# Replacements in a nanobody directed at a bacterial metallopeptidase

The target was a bacterial protein annotated as a peptidase metallopeptidase domain-containing protein.

Target sequence: MSRKLLGLFISFAIAGLMQSSAFALDLRWQSNPILVCLPPNPNSTLMKQAFQEWQKVTKDKVTFNFLTADSCPNAKITVSYAPNKTKSLTSYSYRGNYFTKANIEMGLLTKEGNPAPKDVLLLLMEHEIGHAIGITGHTNTPKSVMQPTVKAGYTITNDSINEVYRLYK

Starting nanobody, numbered sequentially along the chain: QVQLVESGGGLVQAGGSLRLSCAASGSIFNFIKMGWYRQAPGKQRELVAAILSGDVIAYADSVKGRFTLSRDNAKNTVYLQMNSLKPEDTAVYYCNVRLNREYWGQGTQVTVSS

In silico complex, binder last:
């Protein structure tokens, strides 16, 4: 069946791809647990906590194993820290509908150029992990960590959790 | 609305490099996705690389490590640096930007000879 629904935006009733992401493809990791390589760095404790929050709120729909090392050739997700950057970057490769590798570079500065407080940095880490597990866009949902800009007090909201459930059926 | 103009395609030997450029007219500030697709003869069009609205960069596995997607916001231009080219990379490459709808360039031919 063709996925070109006559070029119309139709709400949830369309058979086929939903308008929930920028891609025509829905991407996920093929299996759990997803192996994560964390560098030996003070920020890796917080980063591990950020991954574990996604595992917790999704009730183990995604799960992670961690290695702490400078290099992990078999890891699926790698992390690096950029202490002089205000912006983070998630990049990945895929084959078919599955991720093959992802890298998360965490910027450690606020937009104002100051070191990010740990509570804000945790949320920024959760934001990038959301991208690395398949949430390819941003939301307008109030106080969601998947908004374009994240502030203290934000959280992983139900729409983001439901997107993970949709991708990881 | 938005017009996309590609350049930089051509014929290159295996192992060579090319840099594709896509200049956009009109505002793409609120893009959902922008990047490159390719279509080889007899194959379906496939996503090669894209920048998503979260500053996330996605690559097809077959090009990761060889191709680098980048942008210049001041010039409203997206680039695809293609290194270590293989005959399998031979295709028409299409610039794509998604806003409220999909916008496509006319395509630029890349041919990689053995």
């Amino acid at each position: 069946m063709s996925r070109k629904l006559l070029g119309l935006f139709i709400s949830f009733a369309i058979a086929g791809l939903m308008q929930s992401s920028a891609f025509a493809l829905d991407l996920r990791w093929q299996s759990n647990p997803i192996l994560v390589c964390l560098p030996p760095n003070p920020n890796s404790t917080l980063m591990k906590q950020a991954f574990q929050e996604w595992q917790k709120v999704t009730k183990d729909k995604v799960t992670f194993n961690f290695l702490t090392a400078d290099s992990c050739p078999n890891a699926k997700i790698t992390v690096s820290y950029a202490p002089n950057k205000t912006k983070s970057l998630t990049s990945y490769s895929y084959r078919g509908n599955y991720f093959t590798k992802a890298n998360i570079e965490m910027g450690l500065l606020t937009k104002e150029g100051n070191p990010a407080p740990k509570d804000v940095l945790l949320l920024l880490m959760e934001h990038e992990i959301g991208h690395a597990i398949g949430i390819t866009g941003h939301t307008n949902t109030p106080k969601s960590v998947m908004q374009p800009t994240v502030k203290a007090g934000y959280t992983i909201t139900n729409d983001s959790i439901n997107e993970v459930y949709r991708l990881y059926k | 609305q938005v017009q996309l103009v590609e350049s930089g395609g051509g014929l290159v030997q295996a192992g060579g490099s090319l840099r594709l450029s896509c200049a956009a007219s009109g505002s793409i500030f609120n893009f959902i996705k922008m990047g490159w697709y390719r279509q080889a003869p007899g194959k379906q069009r496939e996503l090669v690389a894209a920048i998503l609205s979260g500053d996330v960069i996605a690559y097809a596995d077959s090009v990761k490590g060889r191709f680098t997607l980048s942008r210049d916001n001041a010039k409203n231009t997206v680039y695809l640096q293609m290194n270590s080219l293989k005959p399998e990379d031979t295709a028409v490459y299409y610039c794509n930007v998604r806003l409220n709808r999909e916008y496509w360039g006319q395509g630029t031919q890349v041919t990689v000879s053995s």

None of these binders was made or tested, and every structure and binding effect is a prediction.

1. We began with the binder's Ser53 to Gly, in CDR2. In terms of predicted binding, this mutant was superior to the starting design. Serine had only grazed the target's Thr136, Gly137 and His138, and glycine grazed just His138. The binder shifted, its Leu52 loosening from target Thr136 while its Asp55 gained hydrogen bonds to target His127 and His131, which may explain the benefit. This mutant became the parent, the best design so far.

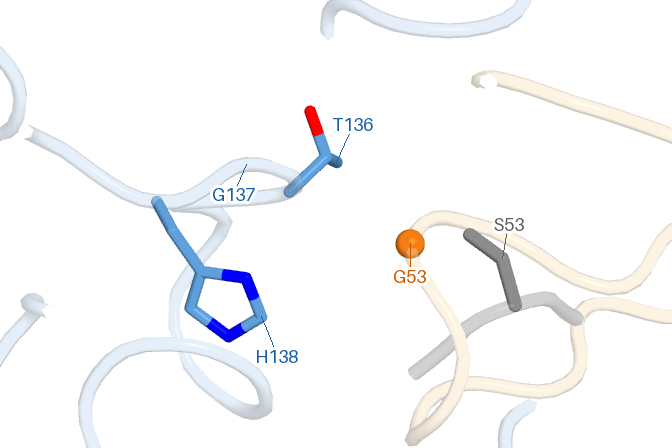
Ser53 to Gly beside the target's Thr136, Gly137 and His138, with the old side chain gray, the new one orange and target residues blue. These views use one predicted model apiece and draw its polar contacts as dashes; the text goes by what most predictions agree on, which may be fewer bonds.

2. Next came Ile57 to Leu, also in CDR2. Relative to the parent, it was predicted to bind far worse. Isoleucine had rested against the target's Leu89, while its backbone hydrogen-bonded to those of target Thr90 and Tyr92, like a strand in a sheet. With leucine the binder could not be placed reliably, and the contacts do not explain why. We kept the parent.

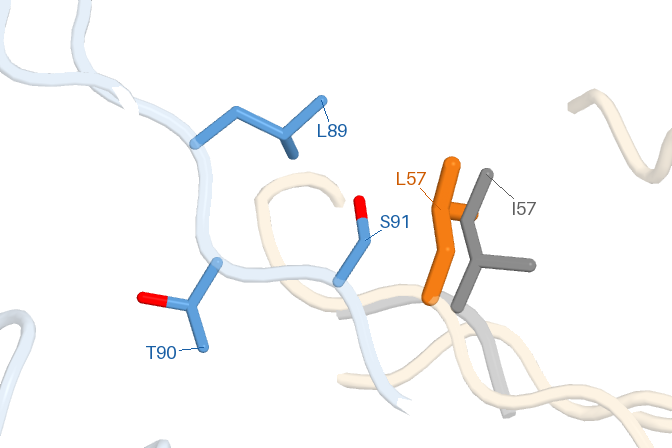
Ile57 to Leu, with the target's Leu89, Thr90 and Ser91.

3. Further along CDR2, we combined Ala58 to Phe with Tyr59 to Ile. The pair seemed to hurt predicted binding badly. Ala58 had sat against the target's Tyr92, and Tyr59 had paired its backbone with target Tyr92 and Tyr94. No dependable complex emerged. A phenyl ring might crowd the paired strands, but either replacement could have been responsible.

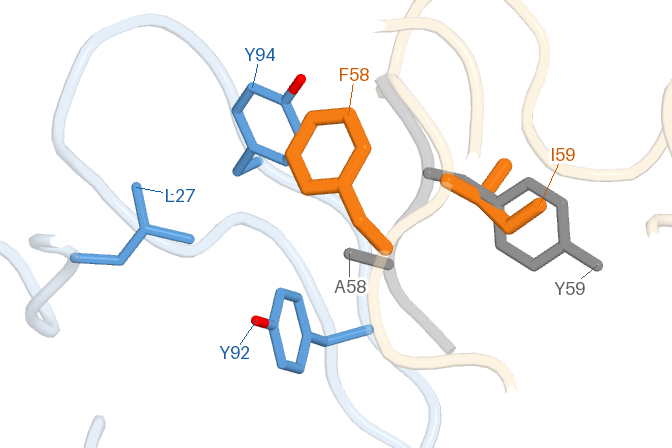
Ala58 to Phe and Tyr59 to Ile, laid onto the parent's pose, with the target's Leu27, Tyr92 and Tyr94.

4. Leu52 to His and Tyr59 to Asn, both in CDR2, made the binder far inferior to the parent in modelled binding. Leu52 had lightly brushed the target's Tyr92 and Thr136, and Tyr59 had been part of the backbone pairing. The mutant's position on the target was uncertain. Both replacements added polarity, but their effects could not be separated.

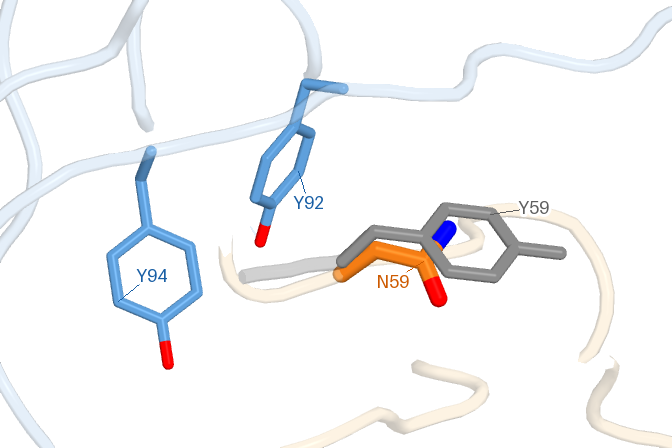
Tyr59 to Asn, with the target's Tyr92 and Tyr94.

5. Ala58 to Tyr, on its own, was expected to bind far worse than the parent. Where alanine's methyl group had met the target's Tyr92, we now had a large, rigid ring, and the model found no convincing placement. Together with the earlier phenylalanine, this suggested that an aromatic side chain did not fit here.

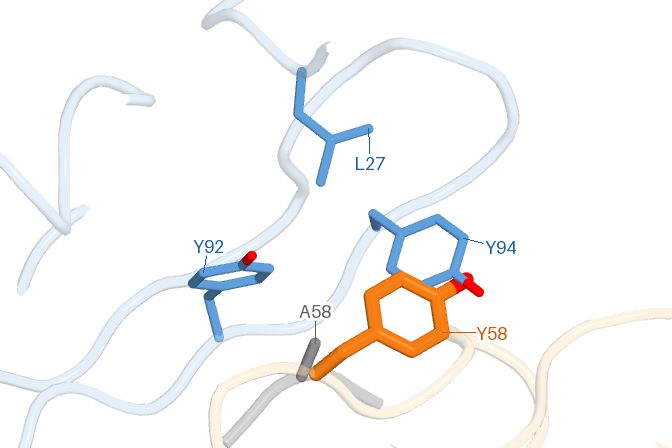
Ala58 to Tyr, laid onto the parent's pose, with the target's Leu27, Tyr92 and Tyr94.

6. Ile57 to Leu together with Ala58 to Leu seemed to help predicted binding. Leu57 kept the backbone pairing and touched the target's Ser91 as well as Leu89. Leu58 reached beyond target Tyr92 to Leu27 and Tyr94, apparently filling a hydrophobic patch that alanine had left open. As the binder shifted, its Leu52 met target Thr136 and its Ala60 met target Tyr94, although its Asp55 lost hydrogen bonds to both histidines and to the target's Thr90 backbone. Since Leu57 had fared badly alone, its acceptability evidently depended on Leu58. This mutant became the parent.

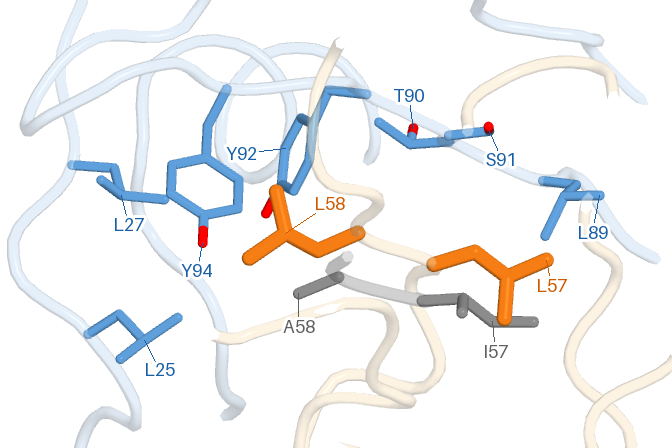
Ile57 to Leu and Ala58 to Leu, with the target's Leu25, Leu27, Leu89, Thr90, Ser91, Tyr92 and Tyr94.

7. We then took Val56 to Ile and Leu57 to Ile. In terms of predicted binding, the mutant was far inferior to the parent. Val56 had nestled among the target's Thr90, Tyr92 and His131; isoleucine traded Thr90 for Thr136. Ile57 kept the backbone pairing but lost target Ser91. New contacts from the binder's Leu52 to target Leu25, and Leu58 to target Ser93, did not compensate. Perhaps these shapes seated the strand less well.

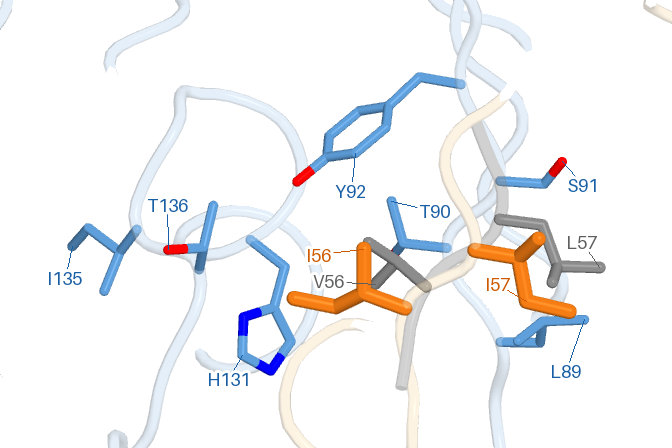
Val56 to Ile and Leu57 to Ile, with target residues including Thr90, Ser91, Tyr92, His131 and Thr136.

8. Ile32 to Thr, in CDR1, came with Leu58 to Met. Relative to the parent, this mutant was predicted to bind worse. Neither residue at position 32 held a lasting contact, and methionine reached the same target residues as leucine: Leu27, Tyr92 and Tyr94. The binder's Asp55 even regained its histidine hydrogen bonds. Methionine's flexibility may have carried a cost, but the contacts did not account for the decline.

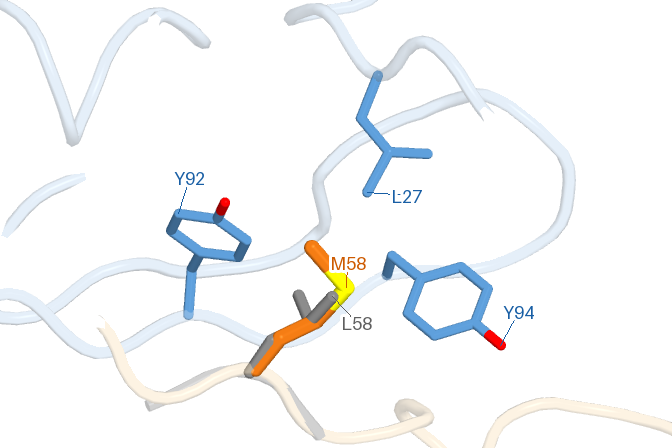
Leu58 to Met, with the parent laid onto the new pose, beside the target's Leu27, Tyr92 and Tyr94.

9. Gly53 to Ser, Val56 to Thr, Leu57 to Ile and, in CDR3, Asn100 to Ser together seemed to hurt predicted binding severely. No reliable arrangement was found. Gly53 and Asn100 had barely reached the target, whereas Val56 and Leu57 had lain against its strand. Threonine put a hydroxyl in place of one of valine's methyl groups, a plausible cost that we could not isolate.

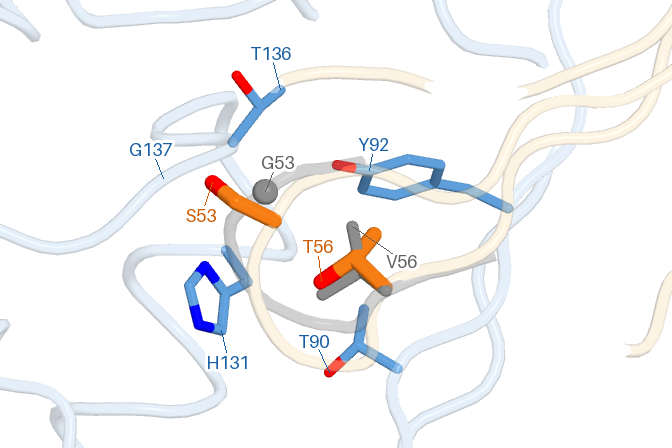
Val56 to Thr and Gly53 to Ser, laid onto the parent's pose, with the target's Thr90, Tyr92, His131, Thr136 and Gly137.

10. Arg98 to Ala, in CDR3, made the binder inferior to the parent in computed binding. Arginine had only skimmed the target's Ser21. After a shift, both the alanine and the binder's Ile32 lay against target Phe23. Those hydrophobic contacts looked reasonable and left the poorer result unexplained.

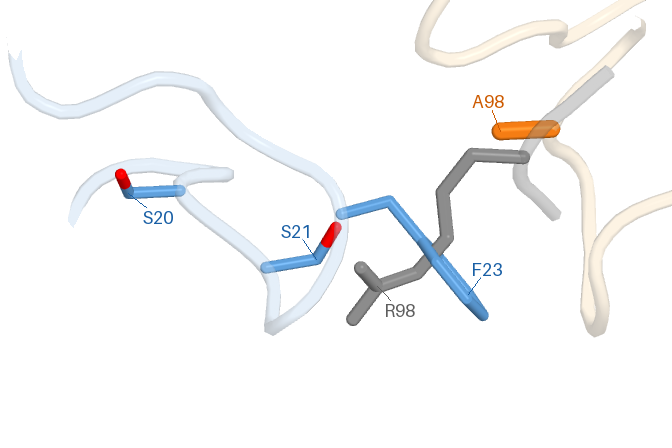
Arg98 to Ala, with the target's Ser20, Ser21 and Phe23.

11. We combined Ile32 to Val, Leu57 to Ile, Arg98 to Lys and Asn100 to Ala. Relative to the parent, the mutant was expected to bind far worse. Position 32 stayed out of steady contact, and positions 98 and 100 lost their faint touches on the target's Ser21 and Met18, though the binder's Tyr37 met target Ala22. Ile57 again gave up target Ser91, making it a recurring suspect, but never the only replacement.

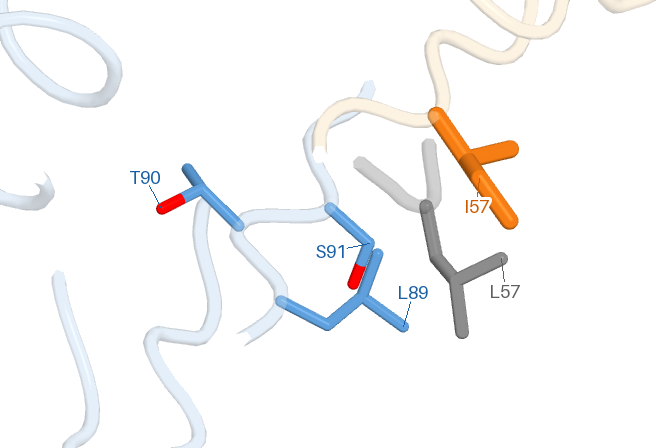
Leu57 to Ile, with the target's Leu89, Thr90 and Ser91.

12. The Leu57 to Trp replacement seemed to hurt predicted binding greatly. Leucine had fitted against the target's Leu89 and Ser91, and with tryptophan the complex could not be modelled with confidence. The indole was probably too bulky to lie there while the backbones stayed paired.

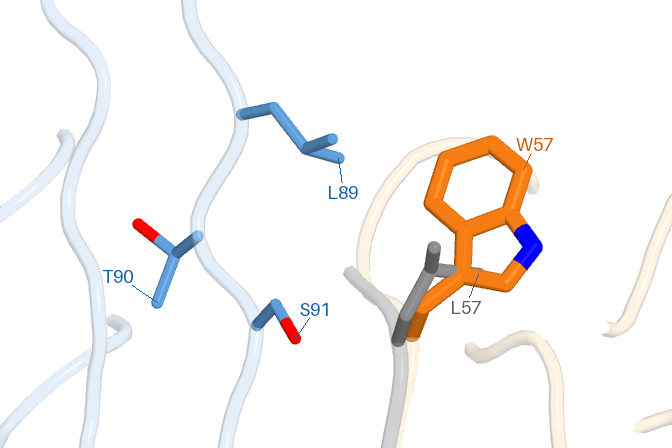
Leu57 to Trp, laid onto the parent's pose, with the target's Leu89, Thr90 and Ser91.

13. In terms of modelled binding, Leu58 to Tyr with Tyr59 to Phe left the binder far inferior to the parent. Leucine's contacts with the target's Leu27, Tyr92 and Tyr94, and the backbone pairing at position 59, gave way to an uncertain placement. Position 59 lost only a hydroxyl, while tyrosine at 58 had already fared badly alone, so that ring was the likelier cause.

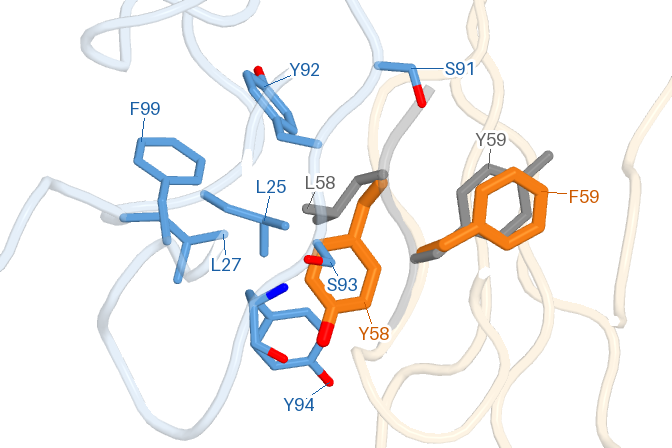
Leu58 to Tyr and Tyr59 to Phe, laid onto the parent's pose, with target residues including Leu27, Tyr92 and Tyr94.

14. Next were Gly54 to Asn, Val56 to Ile, Tyr59 to Val and Asn100 to Thr. This mutant was predicted to bind far worse than the parent. Asn54 lost glycine's backbone hydrogen bond to the target's Thr136, perhaps because that bond needed glycine's conformational freedom. Ile56 again exchanged target Thr90 for Thr136, the binder's Leu57 left target Leu89, and the binder's new Thr100 made no lasting contact. Val59 kept the pairing and touched target Ser93, and the binder's Asp55 recovered its hydrogen bonds, but these gains were evidently not enough.

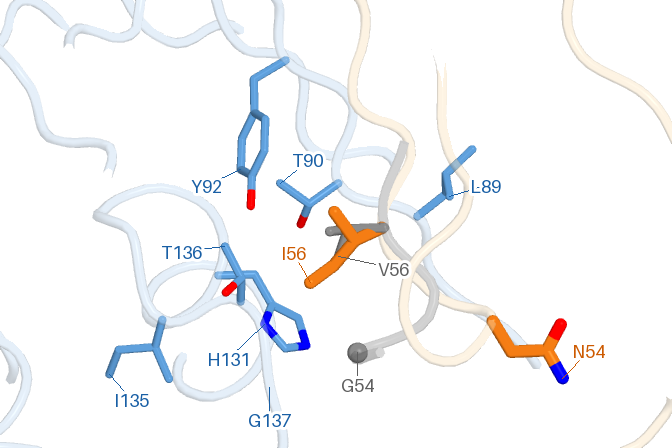
Val56 to Ile and Gly54 to Asn, with target residues including Thr90, Tyr92, His131 and Thr136.

15. Asp55 to Tyr, in CDR2, seemed to hurt predicted binding badly. Aspartate had only brushed the target's Leu89 in the parent, yet the mutant had no trustworthy placement. That slight contact does not explain the loss, though a small polar residue may have helped shape the loop.

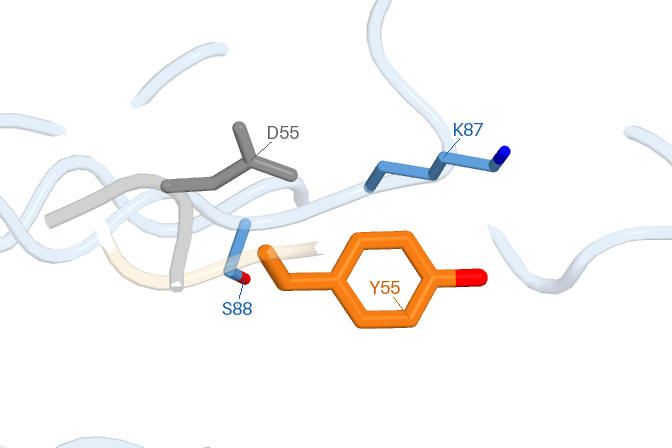
Asp55 to Tyr, with the target's Lys87 and Ser88.

16. We combined Ile32 to Lys and Lys33 to Arg, in CDR1, with Gly53 to Ser and Arg98 to Ala. In terms of predicted binding, the mutant was superior to the parent. Lys33 had merely grazed the target's Leu25, whereas arginine, with its broad hydrogen-donating tip, bonded to the backbone of target Phe23. Ala98 lay against that same phenylalanine. Lys32 made no steady contact, and Ser53 only skimmed the target's Thr136 to His138. Ala98 alone had done worse, and serine had earlier been bettered by glycine, so the gain may have needed the CDR1 replacements, though none was isolated. This mutant became the parent.

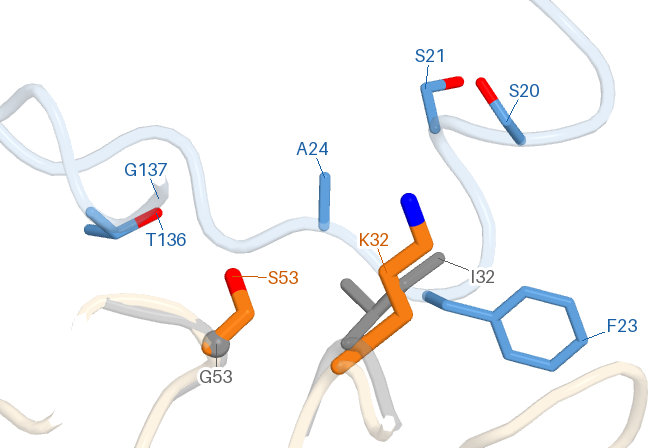
Gly53 to Ser and Ile32 to Lys, with target residues including Ser21, Phe23, Thr136 and Gly137.

17. Tyr59 to Arg came with Glu102 to Asp, in CDR3. Relative to the parent, this mutant was expected to bind far worse. Arg59 preserved the backbone pairing, but the shorter aspartate no longer reached the target's Phe23. The binder shifted, bringing its Tyr37 and Arg45 onto that ring. It also lost the hydrogen bonds from Arg33 to target Phe23 and Gly54 to target Thr136, and the contact from Val56 to target Thr90. Either replacement could have started that rearrangement.

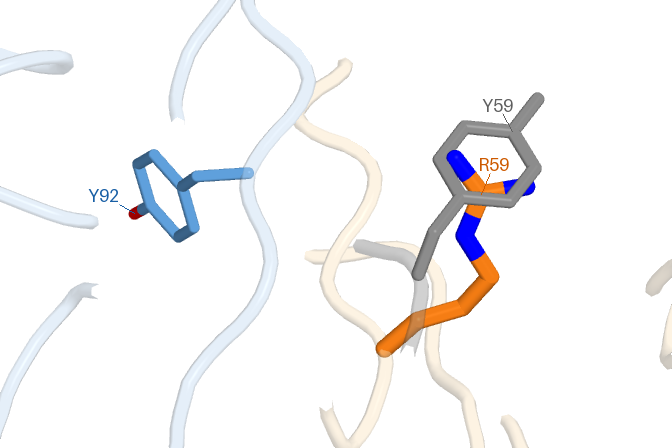
Tyr59 to Arg, with the target's Tyr92.

18. Val56 to Ser with Leu58 to Trp seemed to hurt predicted binding severely. Both original side chains had rested on the target's Tyr92, and the mutant could not be positioned reliably. Serine offered less hydrophobic surface and tryptophan put another ring at position 58, so both were plausible causes.

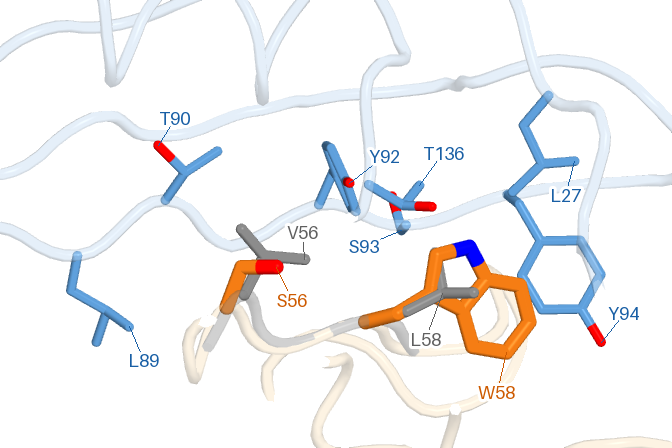
Val56 to Ser and Leu58 to Trp, laid onto the parent's pose, with target residues including Leu27, Thr90, Tyr92 and Tyr94.

The best design overall was mutant 16, which had a confidently modelled interface and was predicted to bind far better than the start. It carried Ile32 to Lys, Lys33 to Arg, Ile57 to Leu, Ala58 to Leu and Arg98 to Ala, with position 53 back at serine.

Final sequence: QVQLVESGGGLVQAGGSLRLSCAASGSIFNFKRMGWYRQAPGKQRELVAAILSGDVLLYADSVKGRFTLSRDNAKNTVYLQMNSLKPEDTAVYYCNVALNREYWGQGTQVTVSS

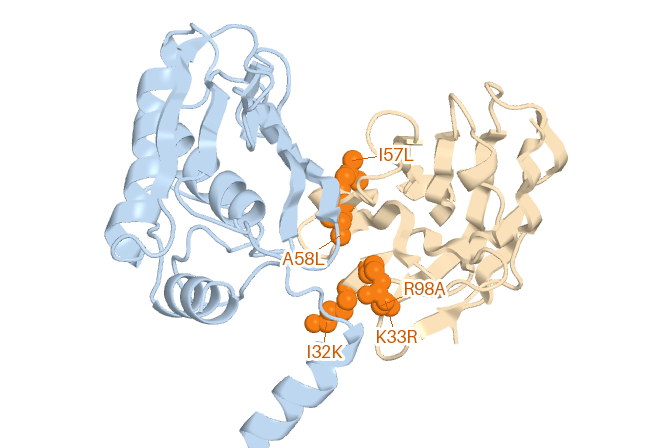
The whole final complex, with the target pale blue, the binder pale orange and side chains differing from the start as orange spheres.

So what did this target want? The predictions favored a binder strand, through positions 57, 59 and 61, paired backbone to backbone with the target's Thr90, Tyr92 and Tyr94. Along it they favored modest aliphatic side chains: Val56 against target Thr90, Tyr92 and His131, Leu57 against target Leu89 and Ser91, and Leu58 against target Leu27, Tyr92 and Tyr94. The two leucines were best taken together.

At one end of that strand, the favored binder had Gly54 hydrogen-bonded to target Thr136, with hydrophobic Leu52 alongside. At the other, its Asp61 formed a salt bridge with target Arg95 and a hydrogen bond with target Thr100, while its Leu47 and Ala60 met target Tyr94 and its Lys64 met target Ser93. Around the target's Phe23, the predictions favored Arg33 as a hydrogen-bond donor, a small Ala98 in that company, and Glu102 long enough to reach the ring.

They disfavored aromatic replacements at binder positions 55, 57 and 58. Every mutant that replaced Val56 or Tyr59 also fared far worse, though always alongside other replacements. And extra contacts were no guarantee: Asp55's hydrogen bonds to the target histidines appeared in both better and poorer mutants, so the predictions favored preserving the fit of the whole strand over gaining any one bond.